User: How can an antibody grip a site that mixes exposed hydrophobic side chains with charges of both signs? The target is a DUF961 domain-containing protein from Robinsoniella.

Target sequence: MNLINVKPNIKDLFGRLEMGRIEDFPTRRGEEPLKKVNLFSDVQINDNVYVLVPPKKIDRTLKPDDLVEIVEPRLEAYGVVRGNRAYTKYRMYGAELKKAQ

Starting Fv, numbered sequentially along each chain: VH: DVQLQESGPSLVKPSQTLSLTCSVTGDSITNMPWSWIRKFPGNRLEYMGFVNTRGQPLYNPSLKSRISITRDTSKNQYYLDLNSVTTEDTATYYCANRKLRYWGQGTLVTVSA VL: DIVLTQSPATLSVTPGNSVSLSCRASQSVHADLHWYQQKSHESPRLLIKYASYLQSGIPSRFSGSGSGTDFTLSINSVETEDFGMYFCQQSEKNPWTFGGGTKLEIK

Co-folded model of the target and the binder:
């Protein structure tokens, strides 16, 4: 269940982002495929940061630790029920991932 | 090029605070996270902790109650304070960036009466 | 903490021969495993990031492989300048940890 879909200020939330590992992300049949790109934030303490991006929209010249820019980022909040408890989780999507200028 | 240099005392008595300075040149310390690593006799390396670009630290839990990492952006320096040292804290101390690309030369600190 | 176990502890080799150094993690670190060289009286030098990405300025005789828990650093045709200590380091989980090292020495 997607509760909110917002356009985040990446610099305020994560500072500068560096390229990490790319993983497959499971998508439903008929949906466009996505890759989970792990990111390193220079303000990050403990939380992992990642962005979901279509595979063909990831700059092919990106290497690990390159500075990156997320084109058209959006953040989705959603609820997850686990046992008797509910909590909010977040996913970040980008239309494209390119080298930062 | 980014360069790092450790400075501080080479001898510290047990129960005292070990205090080290890392001087950074070639870039502003506000542009990336910075860390302290130590190498014990016998070649064991330990990641002690880091401070992020907003001055917030994360410490190795093994040191949490004794360690402080702080910075002074006006001097482009960051600091290690390790309280209540024992002879087990004898090591070569390195400053480095968070991701361990840039390293200082290292400084040997001996804890002895 | 994730424990990284390096083997062998010491590896004796004649220059010109090739060697492989092992690093095993106590749990999966995916590809977040990095290799460093440290010669006597020097700082560690980054060789390989993310298991297999050779860093700029590192000779092409160095290569890395592996994922999950088992990783290998290979040196093709060892040169005299390659002798020293080699460490693996994981960045999957805080605190970041290092292996115990492999000493590469002349036979």
């Amino acid at each position: 269940m997607n509760l909110i879909n917002v356009k985040p200020n990446i610099k305020d939330l994560f500072g500068r982002l560096e390229m990490g590992r790319i993983e497959d992300f499971p998508t439903r049949r008929g949906e466009e495929p996505l890759k989970k790109v792990n990111l390193f934030s220079d303000v990050q303490i403990n939380d992992n940061v990642y962005v979901l991006v279509p595979p063909k929209k990831i700059d092919r010249t990106l290497k690990p630790d390159d500075l990156v820019e997320i084109v058209e980022p959006r953040l989705e909040a959603y609820g997850v029920v686990r046992g008797n408890r509910a909590y909010t989780k977040y996913r970040m999507y980008g239309a494209e991932l390119k080298k930062a200028q | 090029d980014v360069q790092l240099q450790e400075s501080g005392p080479s001898l510290v008595k047990p129960s005292q605070t070990l205090s080290l300075t890392c001087s950074v040149t070639g870039d502003s310390i506000t542009n990336m996270p910075w860390s302290w690593i130590r190498k014990f006799p016998g070649n064991r390396l330990e990641y002690m902790g880091f401070v992020n670009t907003r001055g917030q630290p994360l410490y190795n839990p093994s040191l949490k109650s004794r360690i402080s990492i702080t910075r002074d952006t006006s001097k482009n320096q960051y600091y290690l304070d390790l309280n209540s040292v024992t002879t087990e804290d004898t090591a070569t101390y390195y400053c480095a960036n968070r991701k361990l690309r840039y390293w200082g030369q290292g400084t040997l600190v001996t804890v002895s009466a | 903490d994730i424990v990284l176990t390096q083997s062998p502890a010491t590896l004796s080799v004649t220059p010109g021969n090739s060697v492989s150094l092992s690093c095993r993690a106590s749990q999966s670190v995916h590809a977040d495993l990095h290799w460093y060289q440290q010669k006597s009286h020097e700082s560690p030098r980054l060789l390989i990031k993310y298991a297999s990405y050779l860093q700029s300025g590192i000779p092409s005789r160095f290569s890395g492989s592996g994922s999950g828990t088992d990783f290998t650093l290979s040196i093709n045709s060892v040169e005299t300048e390659d002798f020293g200590m080699y460490f693996c380091q994981q960045s999957e989980k805080n605190p970041w940890t290092f292996g115990g090292g492999t000493k590469l020495e002349i036979k």

Model: It must cover the target's F40, V43 and I45 while accommodating acidic E18, D42 and D65 and basic R16 and R21. All structures and binding effects here are computed, not measured.

User: VL Y50 in CDR-L2 lies against target F40, P64 and D65, hydrogen-bonding to D65, while VL Y53 touches P64. Is VL Y50R with Y53E a gain-of-affinity pair?

Model: No, predicted affinity falls sharply, so the start remains the running best. The design cannot be placed reliably on the target. Losing both aromatic rings may cost too much packing.

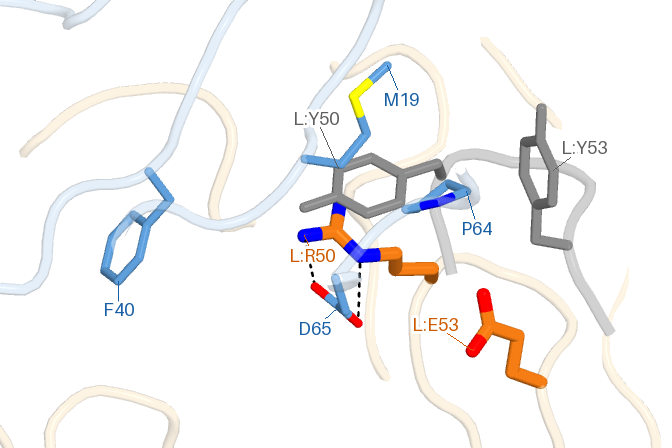
VL Y50R and Y53E near target F40, P64 and D65, with old side chains gray, new ones orange and target residues blue. Here and below, any dashes link polar atoms that lie close in one sampled model; the description keeps to bonds found in a majority of the models.

User: Comment on whether VH P33A and Q56K with VL Y50G favour binding. VH P33 in CDR-H1 rests on target D42, VH Q56 grazes V43 and I45, and VL Y50 covers F40, P64 and D65.

Model: They strongly disfavour predicted binding. VH A33 and VL G50 make no lasting contact, and VH K56 only brushes target I45. Removing the tyrosine side chain is a plausible cause, though it is not isolated.

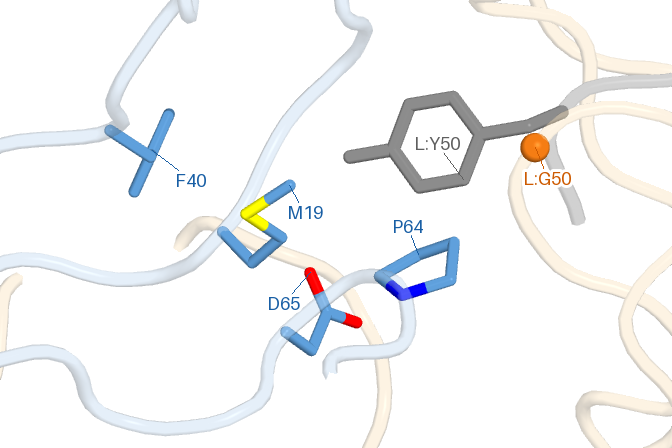
VL Y50G near target F40, P64 and D65.

User: VH R54 hydrogen-bonds to the target's K11 and D12 backbone, VH K99 pairs with E18 and D65, and VL D32 skims R21. Is VH R54Y and K99Y with VL D32L an upgrade or a downgrade?

Model: A large predicted downgrade, with no dependable pose. Tyrosine cannot replace a positive charge, so lost salt bridges probably contribute.

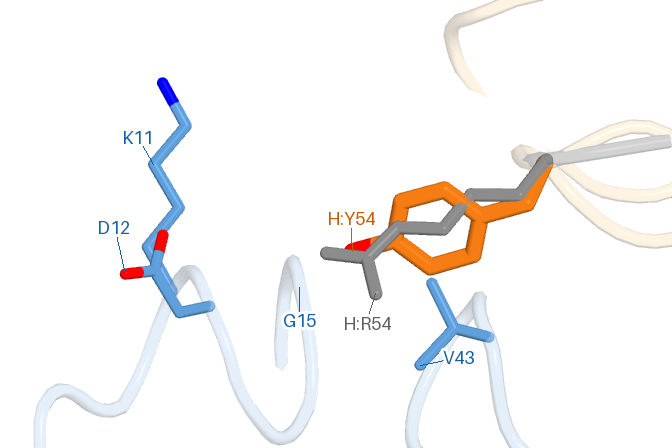
VH R54Y, laid onto the earlier pose, near target K11, D12 and V43.

User: VH G55 in CDR-H2 has no stable contact, and VL Y53 rests on target P64. With VH G55D and VL Y53S, does the design bind less or more avidly?

Model: More avidly, in the prediction, and it becomes the running best. VH D55 still holds no contact, and VL S53 just grazes target P64. VH R101 gains a salt bridge to target D65, while VL Y50 trades packing on D65 for G20. The smaller serine may allow this rearrangement, but either edit could be responsible.

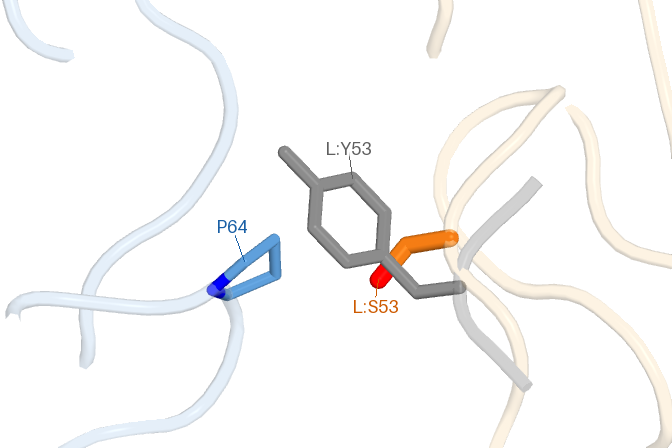
VL Y53S beside target P64.

User: VH F50 presses on target I45, and VH R101 in CDR-H3 now pairs with D65. Do VH F50V and R101K raise affinity?

Model: No, they reduce predicted affinity. VH V50 hardly reaches target I45, and VH K101 loses the bridge, although VH R98 gains contacts. Both replacements keep their chemical class but are shorter, suggesting that reach matters.

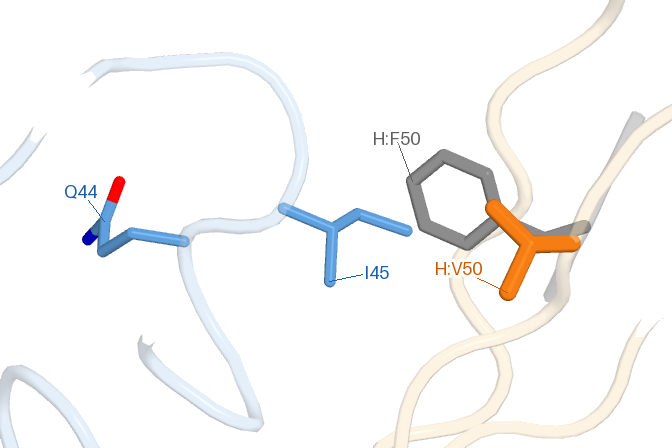
VH F50V near target Q44 and I45.

User: Do VH P33A and D55G with VL E92D favour or disfavour binding? VH P33 touches target D42, VH D55 has no steady partner, and VL E92 in CDR-L3 pairs with target R21.

Model: They disfavour it in the model. VL D92 keeps the salt bridge, but VH A33 scarcely meets target D42, and VL N94 loses its hydrogen bond to target N46. Those losses may matter, as may undoing VH D55.

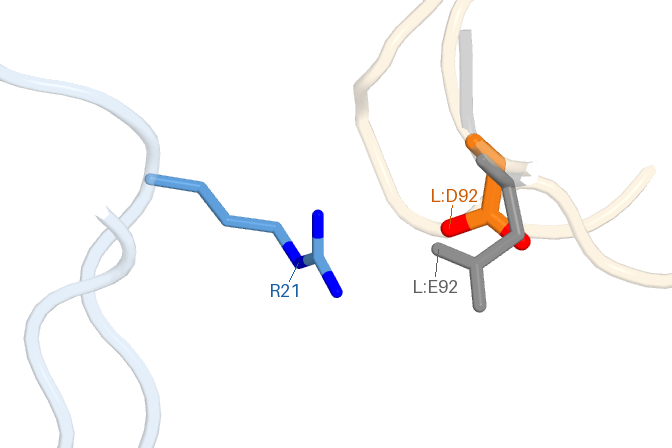
VL E92D beside target R21.

User: VH Q56 lies on target I45, VL S53 grazes P64, and VL E92 pairs with R21. Is VH Q56E with VL S53W and E92D an upgrade or a downgrade?

Model: A predicted downgrade. The I45 and R21 contacts survive, and VL W53 covers target K63 and P64. However, VH R101 loses target D65 and VL Y50 loses G20, so the large ring may gain packing at its neighbours' expense.

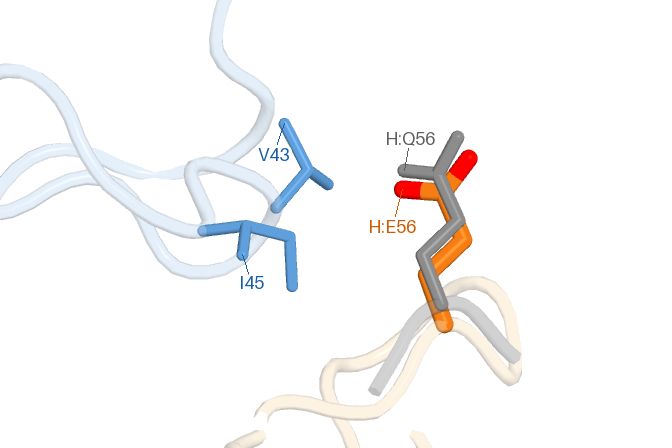
VH Q56E near target V43 and I45.

User: VH R54 bonds to the target's K11 and D12 backbone, VL A31 brushes R21, and VL Y50 covers G20 and P64. Is binding less or more avid with VH R54G plus VL A31V and Y50S?

Model: Far less avid, by computation, and no trustworthy pose emerges. Cutting back two large contact residues probably removes support from both chains at once.

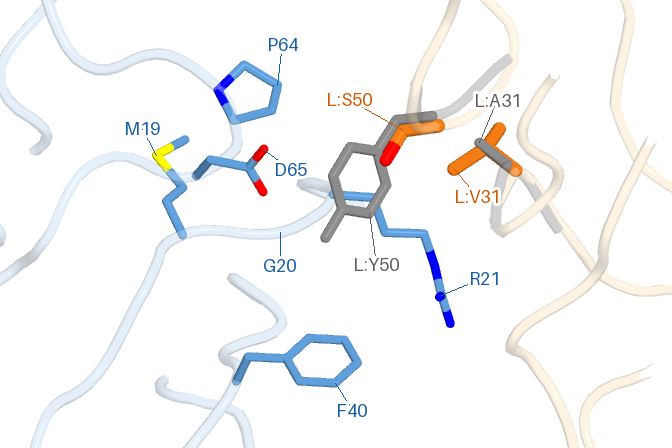
VL Y50S and A31V, laid onto the earlier pose, near target G20, R21 and P64.

User: VH R101 pairs with target D65, and VL N94 in CDR-L3 hydrogen-bonds to N46. Are VH R101N and VL N94F gain-of-affinity edits?

Model: No, together they greatly reduce predicted affinity. Neither new residue holds a contact, and VH K99 comes off target F40. Asparagine lacks the charge and phenylalanine the hydrogen-bonding group, which likely explains the loss.

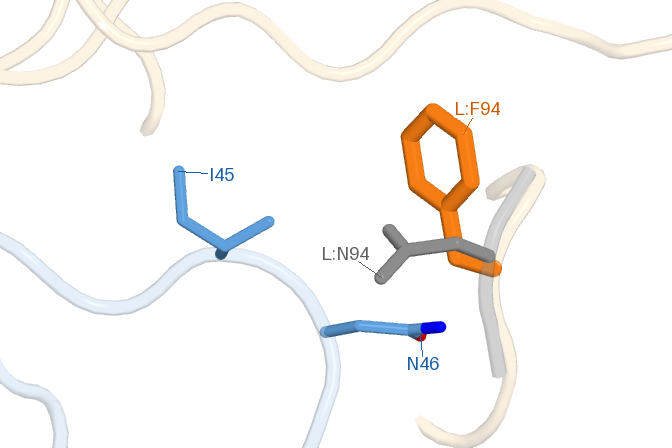
VL N94F near target I45 and N46.

User: Comment on VH N52Y, L58W and R98L. In CDR-H2, VH N52 bonds to the target's V43 backbone and VH L58 leans on I45, which VH R98 in CDR-H3 only skims.

Model: They are predicted to disfavour binding heavily. The pose is uncertain, but two bulky rings may crowd the target loop carrying V43 and I45.

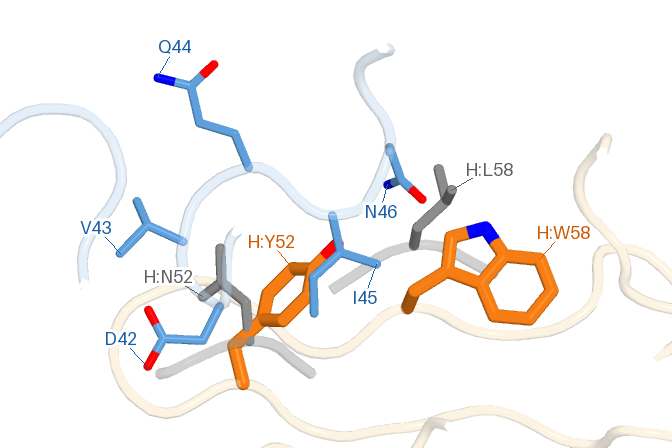
VH N52Y and L58W near target V43, I45 and N46.

User: VL H30 in CDR-L1 lies against target R21, while VL Q55 has no regular contact. Is VL H30S with Q55E an upgrade or a downgrade?

Model: A downgrade, as modelled. VL S30 keeps only a glancing contact with target R21, and VL E55 puts a negative charge near target D65. Reduced packing and repulsion could both contribute.

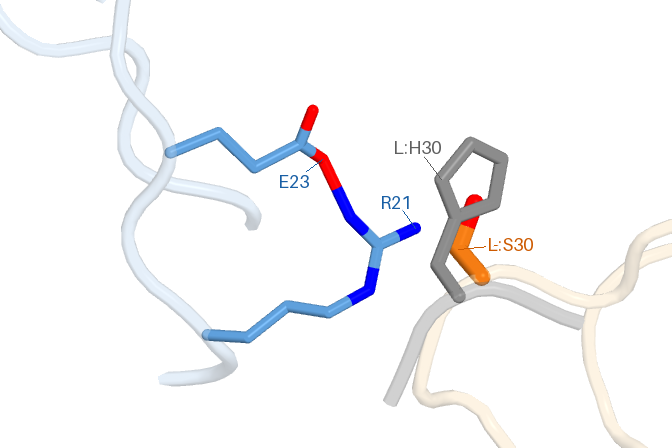
VL H30S near target R21 and E23.

User: VH T53 hydrogen-bonds to the target's D42 backbone, VL D32 pairs with R21, and VL Y50 covers G20 and P64. Does VH T53I with VL D32L and Y50D bind less or more avidly?

Model: Much less avidly, the prediction says, with no reliable placement. The edits remove a hydroxyl, a salt-bridging acid and a ring, and VL D50 might also repel target D65.

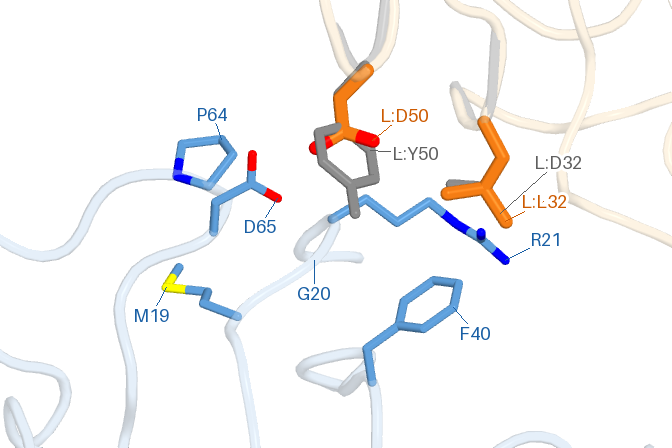
VL Y50D and D32L, laid onto the earlier pose, near target R21, P64 and D65.

User: Does VH Q56E with VL S53Y improve affinity? VH Q56 rests on target I45, and VL S53 lightly touches P64.

Model: No, expected affinity drops. VH E56 keeps target I45 and VL Y53 meets P64, but the bridge from VH R101 to target D65 disappears again. That fits a penalty for bulk at VL 53, although both designs restoring a ring also carry VH Q56E.

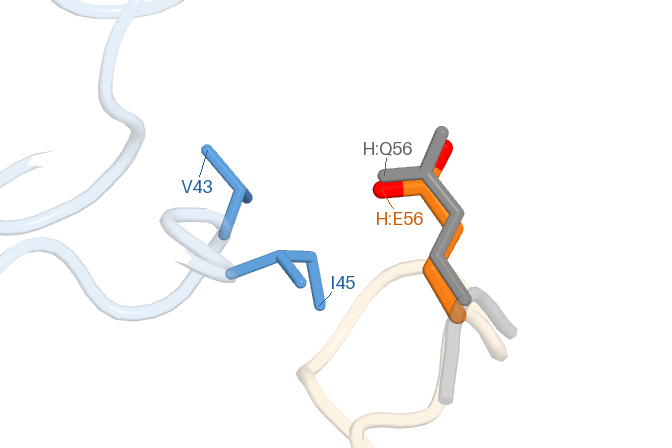
VH Q56E beside target V43 and I45.

User: VH L58 touches target I45, VH K99 in CDR-H3 bridges E18 and D65, and VL H30 meets R21. Do VH L58Q and K99Q with VL H30K favour binding?

Model: They markedly disfavour computed binding. VH Q58 hydrogen-bonds to target N46 instead, and VH Q99 touches F40 without the salt bridges. VL K30 brings positive charge beside target R21, which loses VL E92 as a partner. Poorer charge matching is the likely problem.

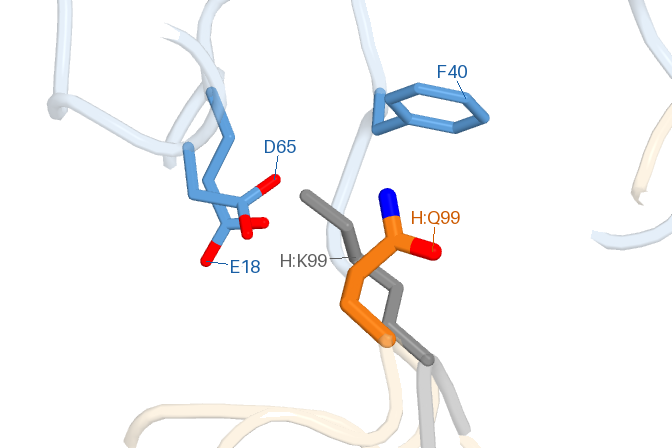
VH K99Q near target E18, F40 and D65.

User: VH P33 sits against target D42, while VH M32 and VL Q55 lack stable contacts. Is VH M32R and P33A with VL Q55N an upgrade or a downgrade?

Model: A predicted upgrade, and all three edits join the running best. VH A33 touches target D42 and hydrogen-bonds to it through the backbone, plausibly using the amide hydrogen that proline lacks. VL N55 has no steady contact, and VL N94 gains a bond to the target's I45 backbone. Yet VH R32 sits near like-charged target R16, and VH T53 and R54 each lose a hydrogen bond. VH P33A also made no such bond in two earlier designs, so context seems to matter, and the contacts explain the gain only partly.

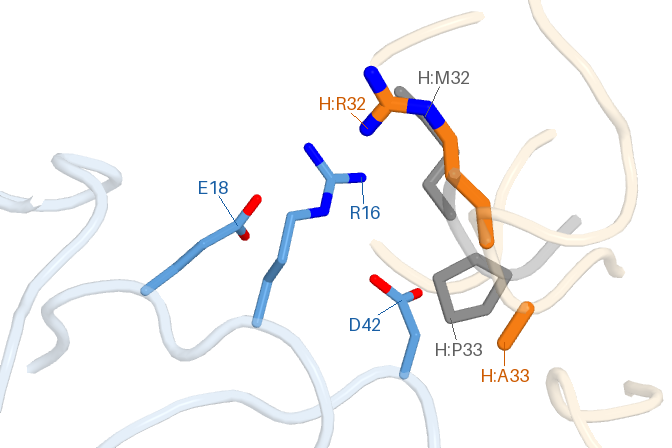
VH P33A and M32R near target R16, E18 and D42.

User: VH A33 now bonds to target D42, and VL H30 and A31 both lie against R21. Does VH A33P with VL H30S and A31Q bind less or more avidly than the running best?

Model: Less avidly, as predicted. Proline keeps the packing but loses the bond, although VH T53 and R54 recover theirs. VL S30 and Q31 only skim target R21, so either chain could account for the decline.

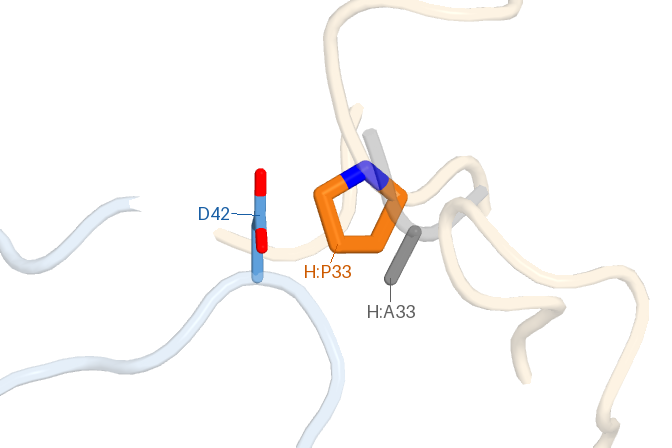
VH A33P beside target D42.

User: VH L58 contacts target I45, and VL Y50 covers G20 and P64. Is VH L58P with VL Y50F a gain in affinity?

Model: No, modelled affinity falls steeply. Both new residues keep those contacts, but VH Q56 leaves target I45 and VL N94 loses its bond to N46. Proline may distort CDR-H2, or the tyrosine hydroxyl may matter. The contacts alone do not explain so large a drop.

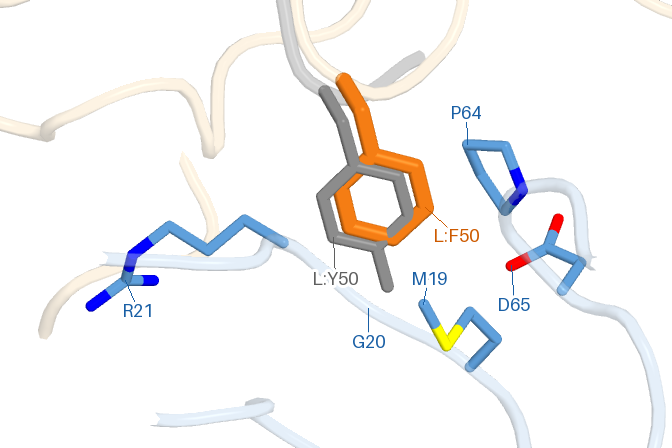
VL Y50F near target G20, P64 and D65.

User: Which design is best overall?

Model: The one carrying VH M32R, P33A and G55D with VL Y53S and Q55N. It is predicted to bind far better than the start, and its interface is modelled with confidence.

Final sequence: VH: DVQLQESGPSLVKPSQTLSLTCSVTGDSITNRAWSWIRKFPGNRLEYMGFVNTRDQPLYNPSLKSRISITRDTSKNQYYLDLNSVTTEDTATYYCANRKLRYWGQGTLVTVSA VL: DIVLTQSPATLSVTPGNSVSLSCRASQSVHADLHWYQQKSHESPRLLIKYASSLNSGIPSRFSGSGSGTDFTLSINSVETEDFGMYFCQQSEKNPWTFGGGTKLEIK

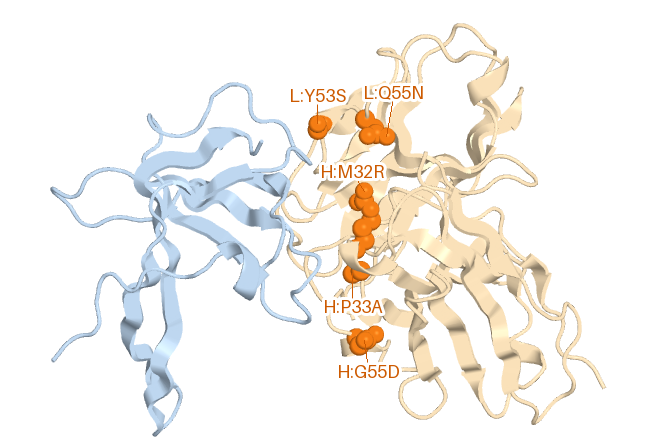
The final complex, with the target pale blue, the binder pale orange and side chains that differ from the start as orange spheres.

User: What does this target want from a binder?

Model: The predictions favour matched charges around a well-covered hydrophobic patch, though edits always come in groups, so individual roles are inferred. Target E18 and D65 suit positive partners: VH K99 for both, and VH R101 and VL K49 for D65. Target R21 suits the acids VL D32 and E92, with packing from VL H30 and A31.

Target I45 is best served by hydrophobic VH F50 and L58. Its loop takes hydrogen bonds from compact VH A33, N52 and T53 and VL N94, while the long VH R54 reaches the target's D12 backbone. Near target P64, the favoured arrangement is tyrosine at VL 50 and a small residue at VL 53.

The predictions argue against shortening the main contact residues, neutralising their salt bridges, putting large rings at VH 52 and 58 or proline at VH 58, and adding negative charge near target D65 or positive charge near target R21.